Designing a minibinder against an Acinetobacter DUF7673 protein

How can a small helical protein hold on to a surface made largely of charged and polar loops? On this DUF7673 domain-containing protein from Acinetobacter, the site mixes acidic side chains with arginines, exposed backbone and a few aromatic rings. A binder has to displace water from these groups and offer them suitable partners in return.

The target sequence is: MFQRLNQEESFKQDAQAKGVPILKRLVEVAKSDTGQSLVVRKFLLGCYDGQRFPFDLTDFRQLDLNLFQDCMAILAMDRSPTREVHEYLDGPEYKGLVNGGALFEQWAKTVKNFSSTD

The starting binder, 78 residues long, is: DEELRREFERIVRLVEEDPEFKRFVLRKVARRFMRYFGVTSLEEMIERLREDPEARRRFVRSLRPQAEYYEERRRARQ

Co-folded model of the target and the binder:
Amino acid sequence: MFQRLNQEESFKQDAQAKGVPILKRLVEVAKSDTGQSLVVRKFLLGCYDGQRFPFDLTDFRQLDLNLFQDCMAILAMDRSPTREVHEYLDGPEYKGLVNGGALFEQWAKTVKNFSSTD
Amino acid sequence: DEELRREFERIVRLVEEDPEFKRFVLRKVARRFMRYFGVTSLEEMIERLREDPEARRRFVRSLRPQAEYYEERRRARQ
Repeated sequence: MFQRLNQEESFKQDAQAKGVPILKRLVEVAKSDTGQSLVVRKFLLGCYDGQRFPFDLTDFRQLDLNLFQDCMAILAMDRSPTREVHEYLDGPEYKGLVNGGALFEQWAKTVKNFSSTD
Repeated sequence: DEELRREFERIVRLVEEDPEFKRFVLRKVARRFMRYFGVTSLEEMIERLREDPEARRRFVRSLRPQAEYYEERRRARQ
């Protein structure tokens, strides 16, 4: 019990420190018009709202190794999050004043939405 | 401030009225705030948020884009 709690906190701190810059890199990848960019966009939407955007895990097979490793780092960070993924893109912390929620909802229009019956 | 408090109460009302949004909040966001307050129910968490302006700001920031989506969807379906 005691050693497991220390391991949990160490993992969380390390994952968050590594994950935030990776998330920002993946967001830039997701803006592009390539097949891998669409996979990254769907993956990030799944982190943002998995209820609306369930992610097909076999789509990872389309990613180059570096992009796959980046996605695994995001999952490690998002396992025990202190912030939702869109929050890291709000305000001056990311390329000046940006509304991360607006970006994700714009991306939402580009993929299939599974939470709606329409 | 007053605008943030109104936005928070709007989100709480949406949780109460939209089962899909409630499920989203419970699955994605509520767990870390329940842990922060040391409570095990959504109702207790909401009461604690009413009394903690900084935690309330974080809660609203985490949910604002989805809350706007679900509100827009409700209006479109009326």

The binder meets the target through its helices 2 and 4. All structures and binding effects here are computed rather than measured, so they may be mistaken. Each design is made from, and compared with, the best one so far, called the template.

With R32S+Y70T+R77F, predicted binding is much weaker. In the template, binder R32 forms salt bridges with target E84 and E87 and hydrogen-bonds to the backbone of T82. Binder Y70 engages target Q51 and R52, while R77 hydrogen-bonds to target S116. None of the replacements keeps a steady contact, and the binder shifts position. The cost cannot be assigned to any single mutation.

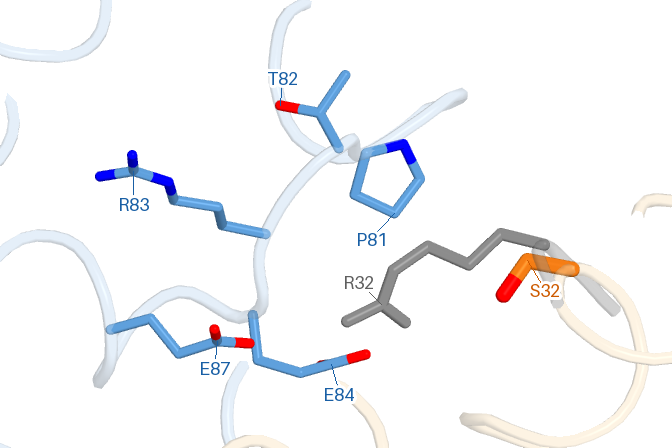
R32S near target P81, T82, R83, E84 and E87, with the old side chain gray, the new one orange and the target's residues blue. Only one of the repeated predictions is pictured each time, with dashes for its possible hydrogen bonds; the text goes by what most predictions agree on, which may be fewer bonds.

R23T+K28R+P65W underperforms in silico. Binder position 23 only grazes target Q51 either way, and R28 keeps the lysine's hydrogen bond to the target's C47 backbone while adding links to Y48 and E84. The bulky W65 gives up proline's fit against target Y48 and H86 and reaches toward N99 and A102. That trade may outweigh the gains, though it is not tested alone.

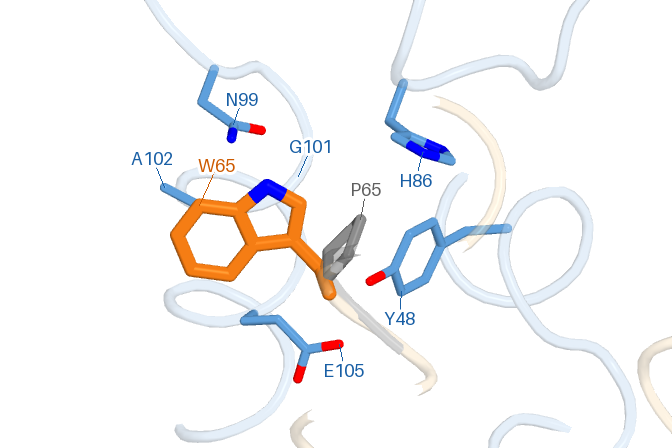
P65W among target Y48, H86, N99, G101, A102 and E105.

For S62P, the predicted effect is negative. Binder S62, in helix 4, hydrogen-bonds to target E87 and, through its backbone, to H86. Proline keeps the backbone bond but can only rest against E84 and E87, and binder R32 also loses its salt bridge to E87. A hydroxyl seems to suit this acidic spot better.

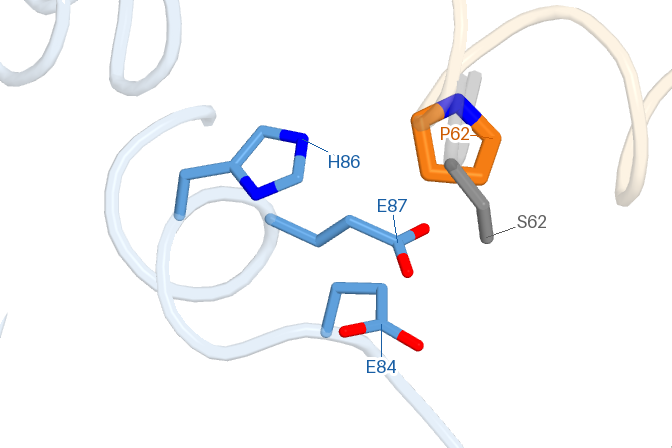
S62P beside target E84, H86 and E87.

V29P makes predicted binding far weaker. Binder V29 lies against target E84, which proline hardly reaches, and contacts are also lost at binder R32, R61 and P65. Proline lacks the backbone NH a helix relies on, so it probably distorts helix 2.

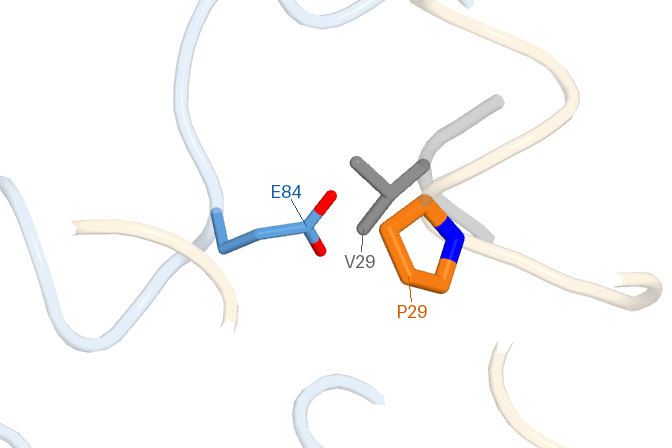
V29P next to target E84.

R32M underperforms by a wide margin in silico. Methionine still touches target T82, but the hydrogen bond to its backbone and the salt bridges to E84 and E87 vanish. Since methionine is also long and flexible, arginine's charge and hydrogen-bond donors are probably what matter.

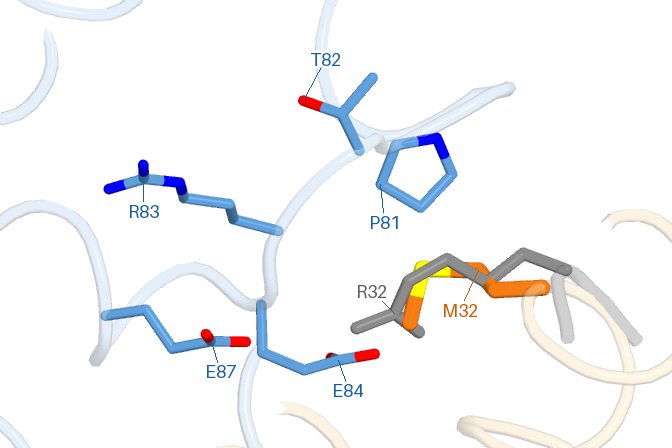
R32M with target P81, T82, R83, E84 and E87.

With F24H, predicted binding is stronger. The phenylalanine, in binder helix 2, merely leans on target D49. Histidine preserves that contact and adds a hydrogen bond, plausibly giving the carboxylate the polar partner it lacked. Although binder R32 loses its salt bridge to target E87, this design becomes the template.

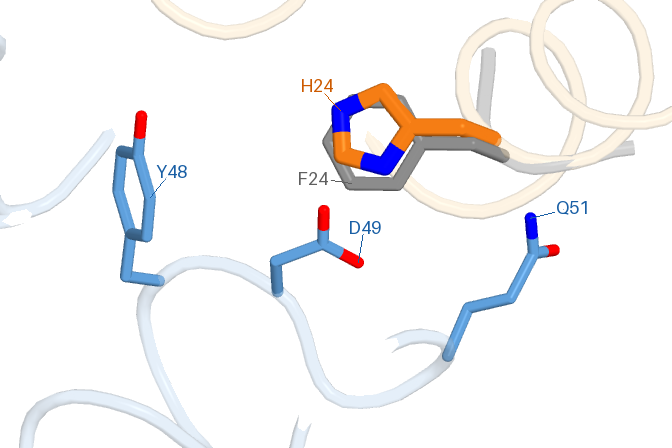
F24H near target Y48, D49 and Q51.

R32L has a negative predicted effect. Leucine touches target P81 in place of T82 and cannot keep the salt bridge with E84. Farther off, binder P65 loses contact with target Y48 and H86. Nonpolar contact again seems a poor substitute for charge.

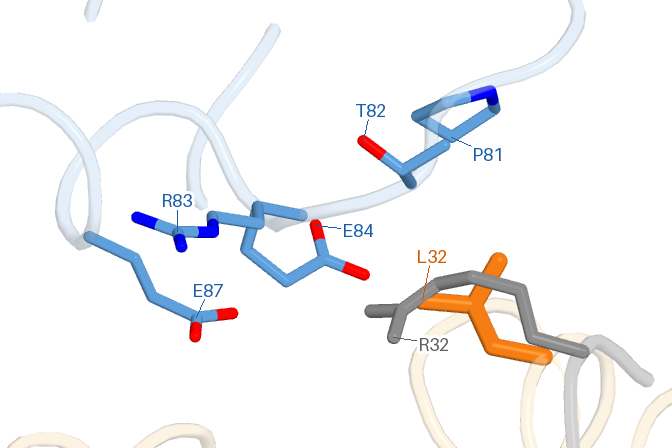
R32L facing target P81, T82, R83, E84 and E87.

Predicted binding falls sharply with K28E+V29A+R64A. In this template, binder K28 bonds to the target's C47 backbone and pairs with E84. Glutamate instead puts negative charge near target D49 and E84. Binder A29 scarcely reaches E84, and position 64 has little contact before or after. Repulsion is a likely cause, but the mutations are not separated.

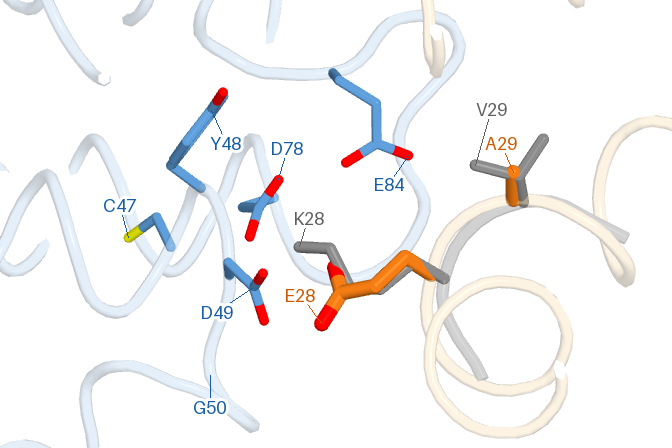
K28E+V29A near target C47, Y48, D49, G50, D78 and E84.

R58I strongly underperforms in silico. Binder R58, in helix 4, only brushes target E87, and isoleucine makes no lasting contact. So small a change in contacts does not explain the result. Longer-range attraction to the acidic surface, or helix stability, might be involved.

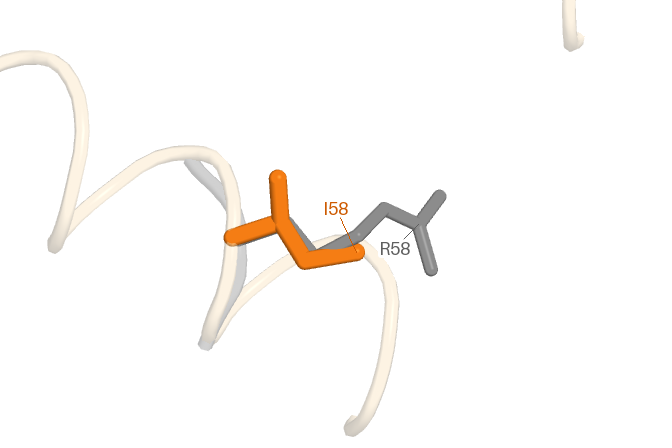
R58I, with no target residue close enough to be drawn.

For K28R+R64E+Q66D, the predicted effect is strongly negative. The binder can no longer be placed reliably, so its new contacts are unknown. In the template, binder K28 engages target C47 and E84, Q66 engages target Y48, and R64 has no stable partner. Adding acidic residues near an acidic site may be the trouble.

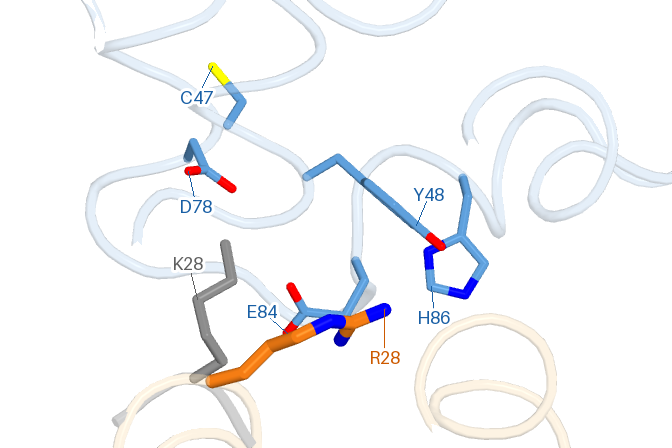
K28R, laid onto the template's pose, near target C47, Y48, D78, E84 and H86.

K28P leaves predicted binding much weaker. Proline loses both the hydrogen bond to target C47 and the salt bridge to E84, while binder E20 and Y70 let go of target Q51. The missing amine and a disturbed helix could both contribute.

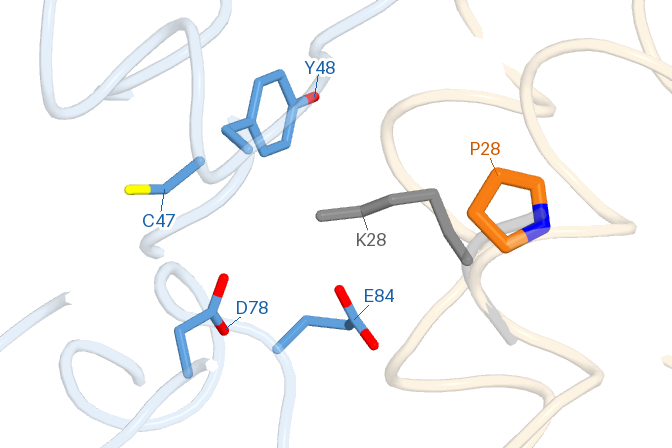
K28P with target C47, Y48, D78 and E84.

With R61K, predicted binding is essentially unchanged. Like arginine, the binder's lysine forms a salt bridge with target D90 and a backbone hydrogen bond to H86. Either positive side chain appears to serve, and the template keeps R61.

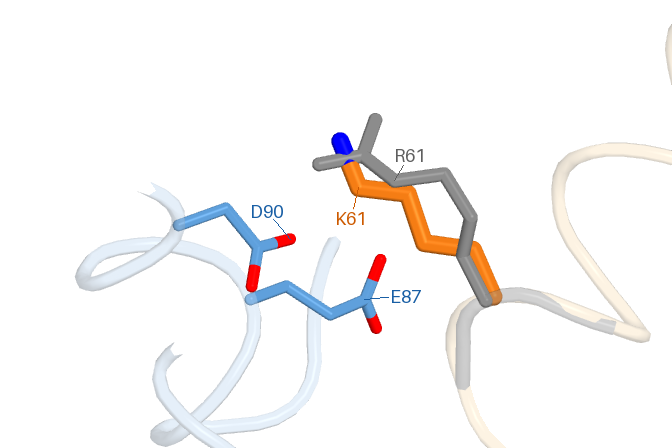
R61K beside target E87 and D90.

R27G+I46L+Q66N outperforms the template in silico and replaces it. Binder position 27 loses only a faint touch on target Q51, and position 46, in helix 3, has no steady contact in either form. The shorter N66 gives up glutamine's hydrogen bond to the target's Y48 backbone and just skims Y48, D49 and H86. Meanwhile, binder R32 regains its salt bridge to target E87 and settles against P81 and R83. That better seating may explain the gain, but no single mutation can be credited.

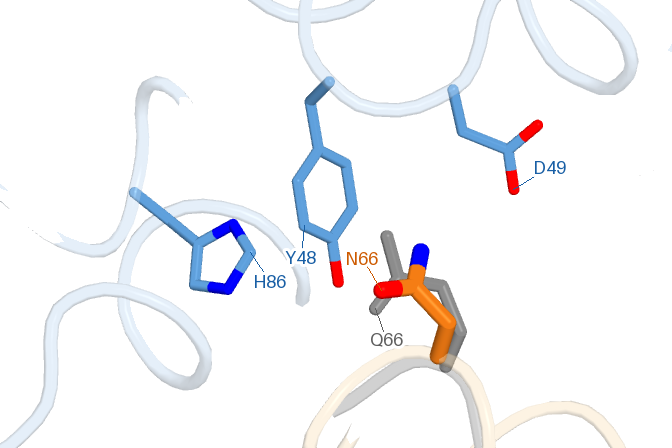
Q66N near target Y48, D49 and H86.

R32L+R35K+R73H has a large negative predicted effect. Binder L32 still lies against target P81 and R83, but the bonds to T82, E84 and E87 are gone. Binder K35 sits near the like-charged target K12, and H73 loses arginine's slight touch on target S115.

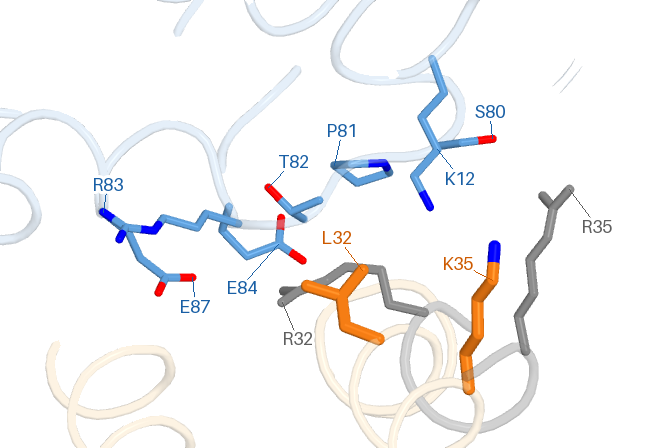
R32L+R35K near target K12, S80, P81, T82, R83, E84 and E87.

With R32L alone on this template, predicted binding is far weaker. Leucine again keeps the contacts with target P81 and R83 while losing the T82 backbone bond and the salt bridges to E84 and E87. This mutation is therefore enough for a large loss without R35K or R73H. The penalty exceeds that on the earlier template, perhaps because R32 has more polar bonds to lose here.

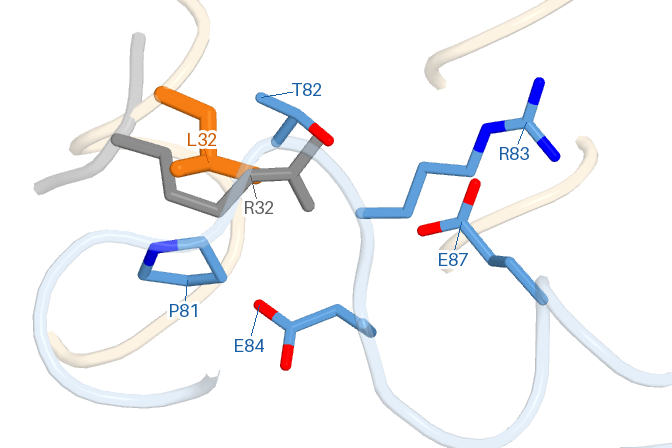
R32L against target P81, T82, R83, E84 and E87.

E20Q+R23K+R35Y underperforms in silico. Binder Q20 retains the backbone hydrogen bond to target Q51, and position 35 remains without a steady partner. Binder R23 hydrogen-bonds to Q51 in this template, whereas lysine only rests against it, and R32 loses its bond to the target's T82 backbone. These losses may account for the drop, though the mutations are not tested individually.

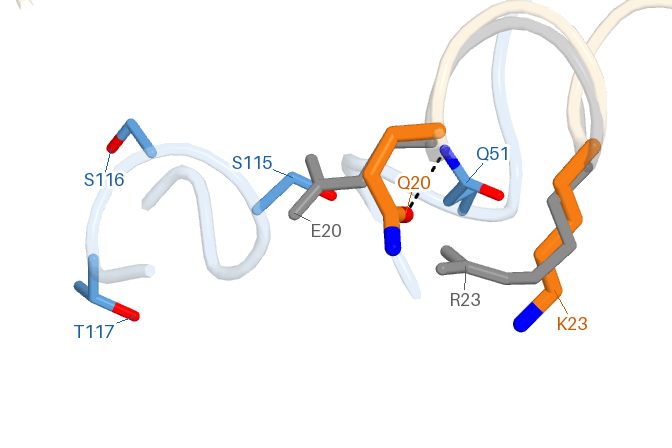
E20Q+R23K near target Q51, S115, S116 and T117.

The best design overall carries F24H+R27G+I46L+Q66N. Its predicted binding is far stronger than the starting binder's, and its interface is modelled with confidence.

Its sequence is: DEELRREFERIVRLVEEDPEFKRHVLGKVARRFMRYFGVTSLEEMLERLREDPEARRRFVRSLRPNAEYYEERRRARQ

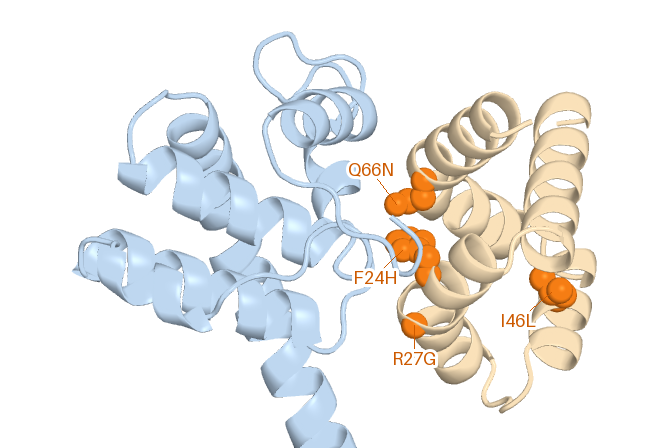
The whole final complex, with the target pale blue, the binder pale orange and the side chains that differ from the start as orange spheres.

The predictions favor a binder that answers this target's acids and exposed backbone with positive charges and hydrogen-bond donors. The best-supported choice is arginine at binder position 32, reaching target T82, E84 and E87. Along the same helix, they favor histidine at 24 for target D49, lysine at 28 for C47 and E84, and valine at 29 against E84. Arginine at 23, bonded to target Q51, has more tentative support.

On helix 4, the predictions favor serine at 62 for target H86 and E87, and arginine at 58, although its role is unclear. Position 61 accepts arginine or lysine. Binder P65 fits against target Y48, H86 and G101, Y69 meets R52 and N113, and Y70 bonds to Q51, but none of these is tested alone. The changes to avoid are uncharged replacements at 32, isoleucine at 58, new prolines at 28, 29 or 62, and probably a bulky ring at 65 or added acids facing the target's own.